A binder for this site on profilin, a small actin-binding protein, here from a fungus, had to fit a chemically mixed surface. Helices and nearby loops placed aromatic and aliphatic side chains among polar groups and charges of both signs. Covering nonpolar atoms is generally favorable, but it can also strip water from their polar neighbors, which then need new partners.

The profilin sequence was: MSWQAYVDSNLLGTGHVSQAAIYGLNGGEWAKSAGFQLNANEVKEITDAFSNSQAVLASGVHVNGVKYLTIRAEENLIYAKKGAEGICIAKTNQAFLVGTYKEGIQPGNCNKVVEGLADYLKSTGY

The starting antibody Fv was: VH: QVQLVQSGAEVKKPGASVKVSCKAFGYTFTNYALHWVRQAPGQGLEWVGWISAGSGDTNYAQKFQGRVTMTRDTSISTAYMELSRLRSDDTAVYYCARYPAPGDDEAIWGQGTMVTVSS VL: DIQMTQSPSSVSASVGDRVTIACRASESVFNPLNWYQQRPGKAPQLLIYAADKLGSGVPSRFSGSGSGTDFTLTINSLQPEDFATYYCQQGEGFGKTFGGGTKLEIK

Predicted starting complex, target first:
């Protein structure tokens, strides 16, 4: 039972998510897919956006070194795109989840998977 | 030593409301969510909803939207479920439960609260 | 909401038998699927979590398997205390729905 198993099985293993990660709201990295990394500025940008979305709605959001155009940003949710690629970021009680999609993955399926795991974690108290 | 203790049985008339309490012992209440599950006599389990003890966020089964309200009081480690506009088919045992969480292989169930709705 | 279809609704078996109970989801379930045992007059108790992991204190004669839409609970070599009702529950998204239950009775 590990946080890495949630990334590997419940996100990547669905076939609807290209890269994935779970970060604590305090900035700690709990798990990630290979080749994925958020730097301190990216983590802060994301966590700030949950409290005030104006900056990311105006200027986009940066994830794993890539700038995405923010489509929707709410207290618990960020959708952003770059062409046929994009991201879903969902906040839980203690963490946030990141899922990316690339060409060949339907954005709605990625969103459903990421938000579904976030809802599950919230239902356990995480 | 982890325990959920529920309030006592209730008898109500159709149209009334009922509020069931669930007090947590032996763990940090605000780190978990609590679920409510009911069981009519001779029937299966039916999920009603959950509340995050930490954030107060709720999620209700569609069947109960508009009739159920879940709240909690973190100062006394207690969750509540209130069901309004009762009808006879709301007669059931109502359980609170803490489900297994990451790092935890245990579910904790309250003893159940019988709610009888009779005309 | 994801519907859980559980079969059979009841089964009659003898001590020492092997019994398999099936649960099928209307959509793929990627989040933990749990199994509960409920004895008459008692609250449900966790048996299996995350489809195949034993709950605390659960005997090894119980096992769970499956993924996606198809899940099973197997009881090897039934004991007298295993005669109870068994429920699956999905953890995906909204609506943490239960299967209809399988009553396991002594023959």
């Amino acid at each position: 039972m590990s946080w890495q198993a949630y990334v590997d099985s419940n996100l990547l293993g669905t076939g609807h998510v290209s890269q994935a990660a779970i970060y604590g709201l305090n900035g700690g990295e709990w798990a990630k897919s290979a080749g994925f990394q958020l730097n301190a500025n990216e983590v802060k940008e994301i966590t700030d956006a949950f409290s005030n979305s104006q900056a990311v709605l105006a200027s986009g959001v940066h994830v794993n070194g890539v700038k995405y155009l923010t489509i929707r940003a709410e207290e618990n949710l960020i959708y952003a795109k770059k062409g046929a690629e994009g991201i879903c970021i969902a906040k839980t009680n203690q963490a946030f989840l990141v899922g990316t999609y690339k060409e060949g993955i339907q954005p709605g399926n990625c969103n459903k998977v990421v938000e579904g795991l976030a809802d599950y974690l919230k239902s356990t108290g995480y | 030593q982890v325990q959920l203790v529920q309030s006592g049985a209730e008898v109500k008339k159709p149209g009334a409301s009922v509020k069931v309490s669930c007090k947590a012992f032996g763990y940090t209440f605000t780190n978990y969510a609590l679920h409510w599950v009911r069981q009519a006599p001779g029937q299966g389990l039916e999920w009603v909803g959950w509340i995050s003890a930490g954030s107060g966020d709720t999620n209700y089964a569609q069947k109960f939207q508009g009739r159920v309200t879940m709240t909690r009081d973190t100062s006394i480690s207690t969750a509540y479920m209130e069901l309004s506009r009762l009808r006879s088919d709301d007669t059931a045992v109502y359980y609170c439960a803490r489900y297994p969480a990451p790092g935890d292989d245990e579910a904790i169930w309250g003893q159940g609260t019988m709610v009888t709705v009779s005309s | 909401d994801i519907q859980m279809t559980q079969s059979p609704s009841s089964v009659s078996a003898s001590v020492g038998d092997r019994v398999t109970i099936a649960c099928r989801a209307s959509e793929s379930v990627f989040n933990p699927l749990n199994w509960y045992q409920q004895r008459p007059g008692k609250a449900p108790q966790l048996l299996i979590y995350a489809a195949d992991k034993l709950g605390s204190g659960v005997p090894s004669r119980f096992s769970g398997s499956g993924s996606g839409t198809d899940f099973t609970l197997t009881i090897n070599s039934l004991q007298p205390e295993d005669f109870a009702t068994y429920y699956c529950q999905q953890g995906e998204g909204f609506g943490k729905t239960f299967g209809g239950g399988t009553k396991l009775e002594i023959k």

All structures and binding effects described here, however plausible, were computed rather than measured. Numbering is sequential along each chain. Antibody residues are marked VH or VL, and unmarked residues belong to profilin.

At the start, VH Ala33, VH His35 and VH Trp50 gathered around Ser123, while VH Pro102 rested against Trp3, Tyr6, Thr124 and Tyr126. CDR-L1 reached the helical surface bearing Asn10, Thr14, Leu117 and Tyr120, and VL Glu27 formed a salt bridge with Lys112.

The first mutant, VH Y32D in CDR-H1, was expected to reduce affinity. The tyrosine had only grazed Thr124 and Gly125, and with aspartate the complex could not be modelled reliably. Such light contact did not explain the loss, although the ring may have supported its own loop.

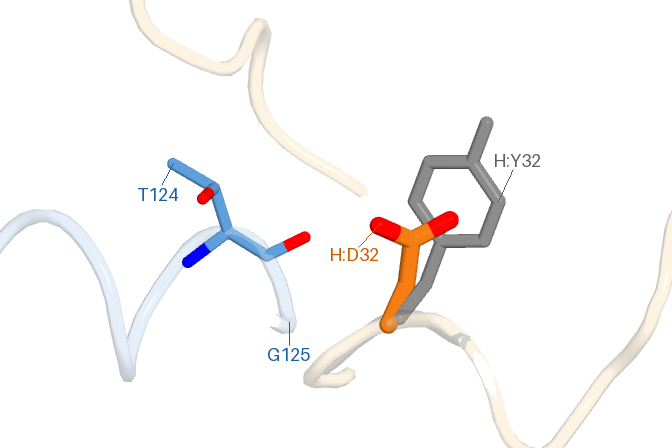
VH Y32D is laid onto the earlier design's pose near Thr124 and Gly125, with the old side chain gray, the new one orange and profilin residues blue. In every panel, a dashed line is a polar contact in that particular model; the text goes by what most predictions agree on, which may be fewer bonds.

VL F30L, in CDR-L1, was also expected to reduce affinity. Phenylalanine had lain against Thr14 while its backbone hydrogen-bonded to Asn10. The leucine mutant had no dependable placement, perhaps because a smaller, branched side chain could not cover the helix as a flat ring did.

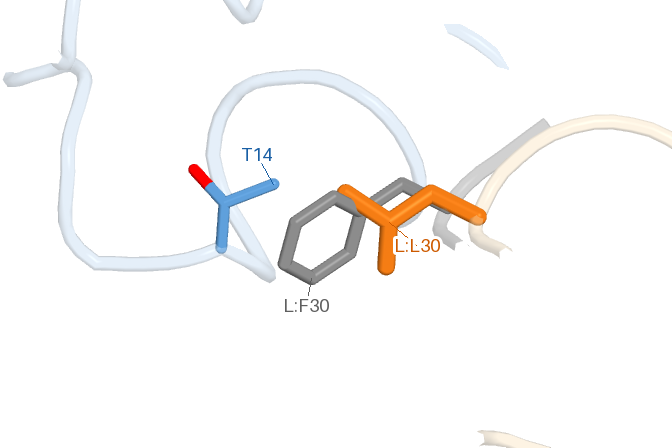
VL F30L is shown beside profilin Thr14.

For VL G93I, in CDR-L3, the expectation was reduced affinity. Glycine had skimmed Gly116 and Asp119, and the mutant's binding geometry was uncertain. Isoleucine may have been too bulky so near the helix, or may have restricted the loop's backbone.

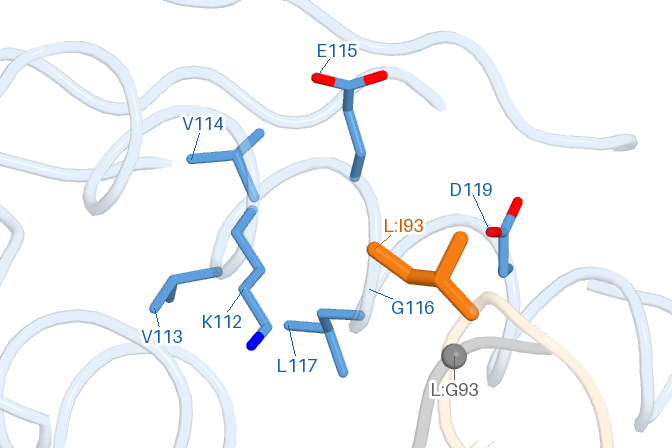
VL G93I is overlaid on the earlier pose beside profilin Lys112 through Leu117 and Asp119.

The CDR-H3 change VH A101N was expected to lower affinity. Alanine had made marginal contact with Thr124 and Tyr126. No trustworthy arrangement emerged for asparagine, so a poor fit for its larger, polar amide remained only a possibility.

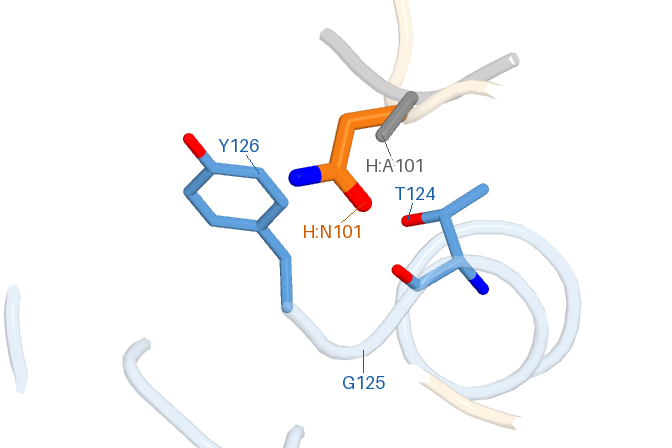
VH A101N is placed on the earlier pose near profilin Thr124, Gly125 and Tyr126.

Together, VH N31I/VL K96V were expected to reduce affinity. VH Asn31 had brushed Gln94, Thr124 and Gly125, and VL Lys96, in CDR-L3, had brushed Asp119, Tyr120 and Ser123. Both changes put hydrocarbon beside largely polar surroundings, but the complex was poorly defined and neither could be blamed individually.

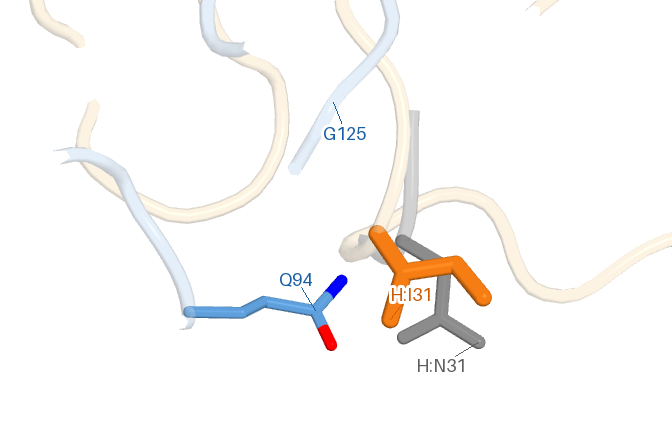
VH N31I is superimposed on the earlier pose beside profilin Gln94 and Gly125.

With VH P102Q, affinity was expected to fall. Proline had nestled among Trp3, Tyr6, Thr124 and Tyr126, whereas the glutamine mutant could not be positioned with confidence. Proline stacks well on aromatic rings and stiffens a loop, and flexible glutamine plausibly surrendered both advantages.

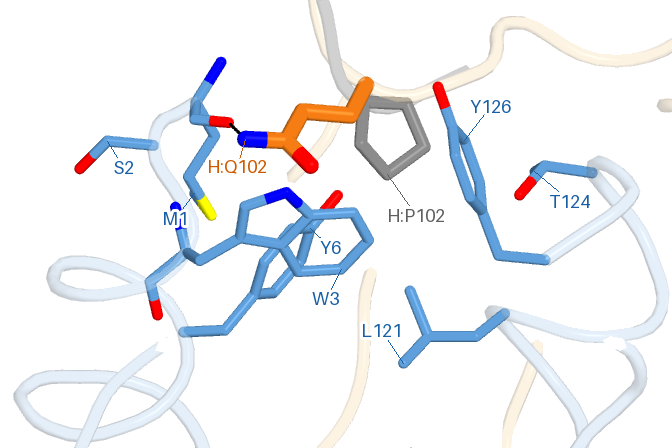
VH P102Q is shown among profilin residues including Trp3, Tyr6, Leu121, Thr124 and Tyr126.

VL F30Y/E92F was expected to enhance affinity over the starting design, and became the best design so far. VL Tyr30 kept the backbone bond to Asn10 and the contact with Thr14, added packing against His16 and Val113, and hydrogen-bonded to His16. In CDR-L3, VL Phe92 settled onto Gly116, which glutamate had scarcely reached. A helical glycine leaves a flat patch that can suit a ring, although either change could have supplied the gain.

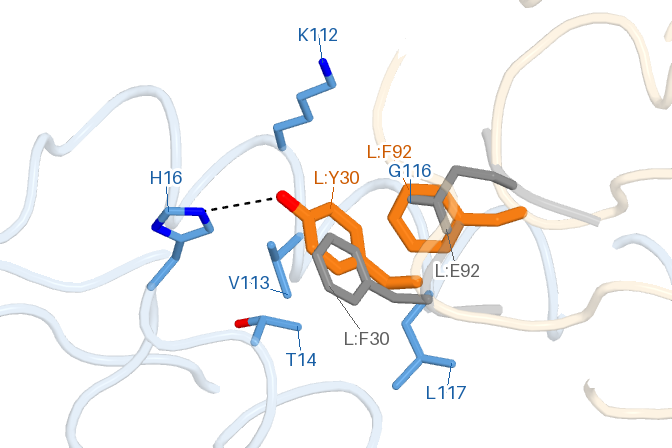
VL F30Y/E92F is shown with profilin Thr14, His16, Lys112, Val113, Gly116 and Leu117.

Added to that pair, VL P32Y was expected to enhance affinity greatly, and was carried forward. Proline had leaned on Tyr120 alone; tyrosine spanned Asn10, Leu117 and Tyr120 and hydrogen-bonded to Asn10. Nearby, VL Tyr30 lost its backbone bond to Asn10 as VL Asn31 gained a hydrogen bond to that residue, while VH Gly103 formed a backbone bond with Met1. The long, polar-tipped ring probably helped by bridging the two helices.

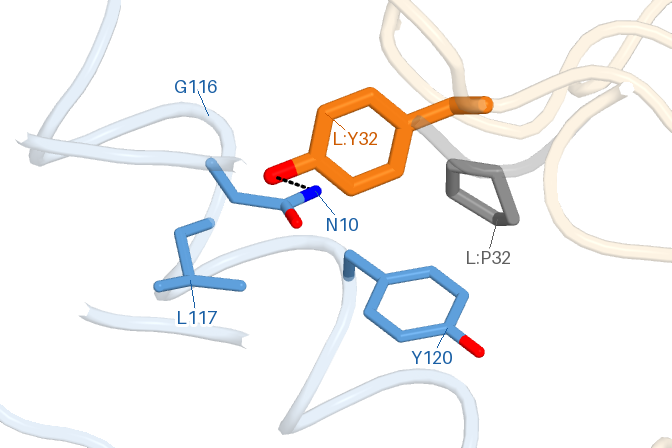
VL P32Y is shown with profilin Asn10, Gly116, Leu117 and Tyr120.

VH D57Q/VL Y32F was expected to reduce affinity sharply against the best design so far. In CDR-H2, aspartate had only skirted Asn93, and glutamine stayed peripheral near Asn93 and Lys122. VL Phe32 preserved the ring's packing but lost the hydrogen bond to Asn10. The missing hydroxyl was the likelier cause, though it was not tested alone.

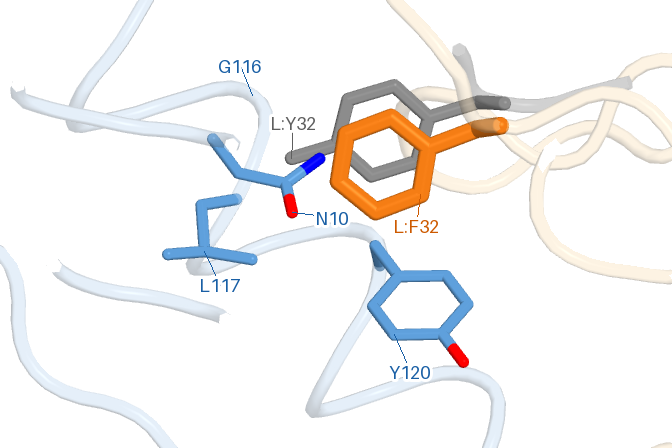
VL Y32F is shown against profilin Asn10, Gly116, Leu117 and Tyr120.

Enhanced affinity was expected from VL F94K, which joined the best design so far. Phenylalanine at this CDR-L3 position had made no lasting contact with profilin, whereas lysine formed a salt bridge with Asp119. The benefit probably came from exchanging an idle hydrophobic group for a complementary charge.

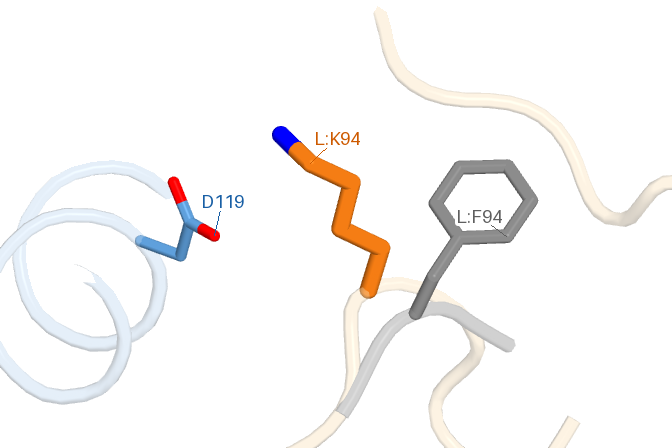
VL F94K is shown beside profilin Asp119.

The mutant VH A101V/VL K96R was expected to reduce affinity. Valine pressed against Thr124 and Tyr126, where alanine had only grazed Thr124, but VH Pro102 lost its own packing on that threonine. Arginine stayed loosely near Tyr120 and Ser123 without lysine's faint contact with Asp119. Valine may have crowded its neighbor, though the two changes could not be separated.

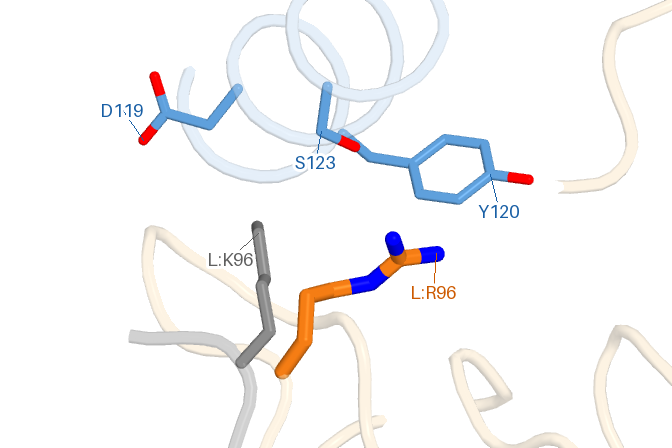
VL K96R is shown near profilin Asp119, Tyr120 and Ser123.

A reduction in affinity was expected for VL N31F. Asparagine had hydrogen-bonded to Asn10, while phenylalanine managed only a glancing contact with Ser9. The ring apparently gave up a polar partner without finding a surface to cover.

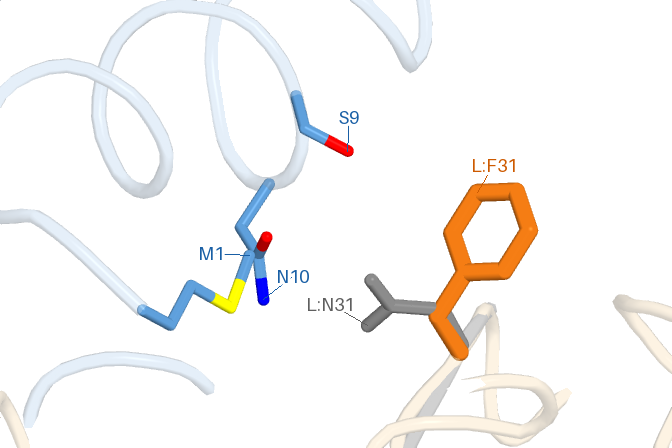
VL N31F is shown with profilin Met1, Ser9 and Asn10.

VH N31S/A33S was expected to leave affinity about unchanged, and was not kept. VH Ser31 remained at the fringe, like the asparagine before it. VH Ser33 retained alanine's contacts with Ser123 and Thr124 and added hydrogen bonds to the backbones of Lys122 and Gly125. Those bonds may merely have repaid the cost of taking a hydroxyl out of water.

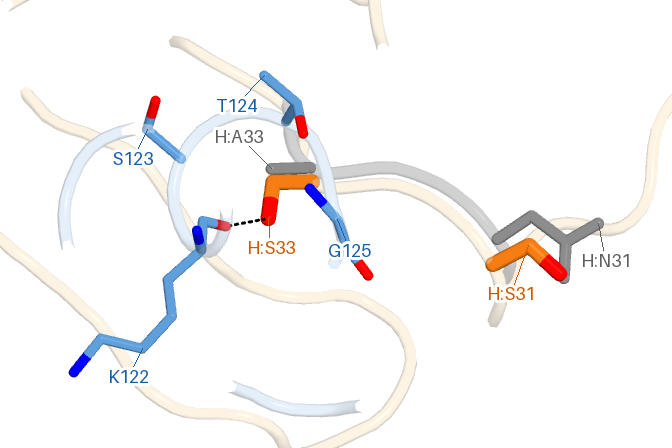
VH N31S/A33S is shown along profilin Lys122, Ser123, Thr124 and Gly125.

VL K96Y was expected to reduce affinity. Tyrosine replaced lysine's light contacts with packing and a hydrogen bond at Ser123, and the backbone of VH Pro100 gained a bond to Tyr120. However, VH Ser52 lost its bond to Asn93, and VL Lys94 came close to the similarly charged Lys122. The ring may have shifted the interface at a cost exceeding the local gain.

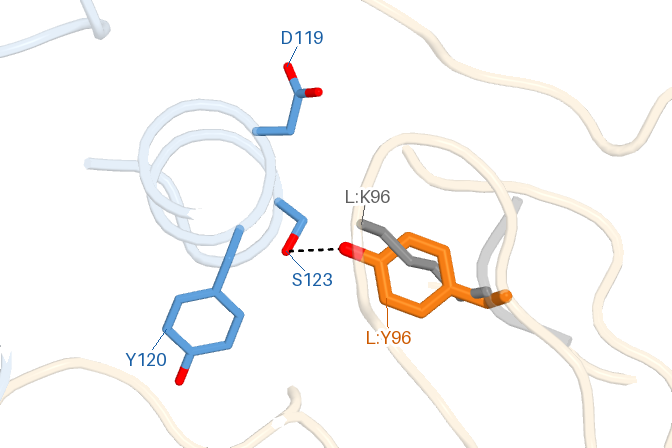
VL K96Y is shown beside profilin Asp119, Tyr120 and Ser123.

The best design overall carried VL F30Y/P32Y/E92F/F94K with VH unchanged. It had a confidently modelled interface and was expected to bind far more strongly than the start.

Its sequence was: VH: QVQLVQSGAEVKKPGASVKVSCKAFGYTFTNYALHWVRQAPGQGLEWVGWISAGSGDTNYAQKFQGRVTMTRDTSISTAYMELSRLRSDDTAVYYCARYPAPGDDEAIWGQGTMVTVSS VL: DIQMTQSPSSVSASVGDRVTIACRASESVYNYLNWYQQRPGKAPQLLIYAADKLGSGVPSRFSGSGSGTDFTLTINSLQPEDFATYYCQQGFGKGKTFGGGTKLEIK

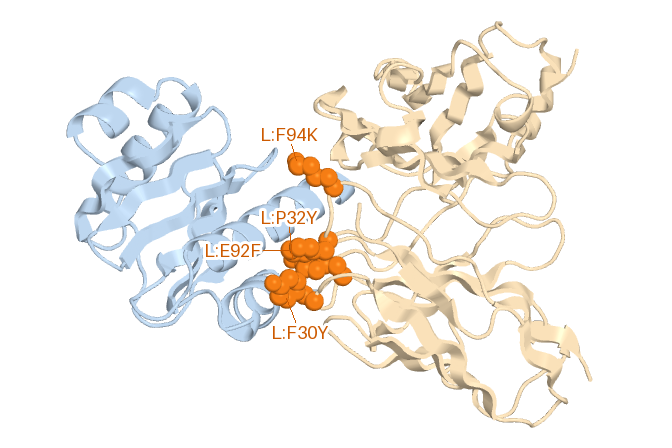
The final complex is shown with profilin pale blue, the antibody pale orange and the side chains of VL F30Y/P32Y/E92F/F94K as orange spheres.

The predictions favored, above all, tyrosine at VL 32 to cover Leu117 and Tyr120 and hydrogen-bond to Asn10, with VL Asn31 as another polar partner. They favored VL Tyr30 and VL Phe92 as a pair, lying in the final model over Thr14 and Val113 and over Lys112 and Gly116, respectively. Complementary charges suited the helix, with VL Glu27 facing Lys112 and VL Lys94 facing Asp119. In VH, the preferred arrangement kept proline at 102 in profilin's aromatic cluster, a small residue at 33, and VH His35 and VH Trp50 around Ser123.

The predictions discouraged removing the rings at VL 30 or VH 32, and enlarging VL Gly93 or VH Ala101. No mutant replacing VL Lys96 improved on its parent. Added contacts were best judged by what they disturbed elsewhere in the interface.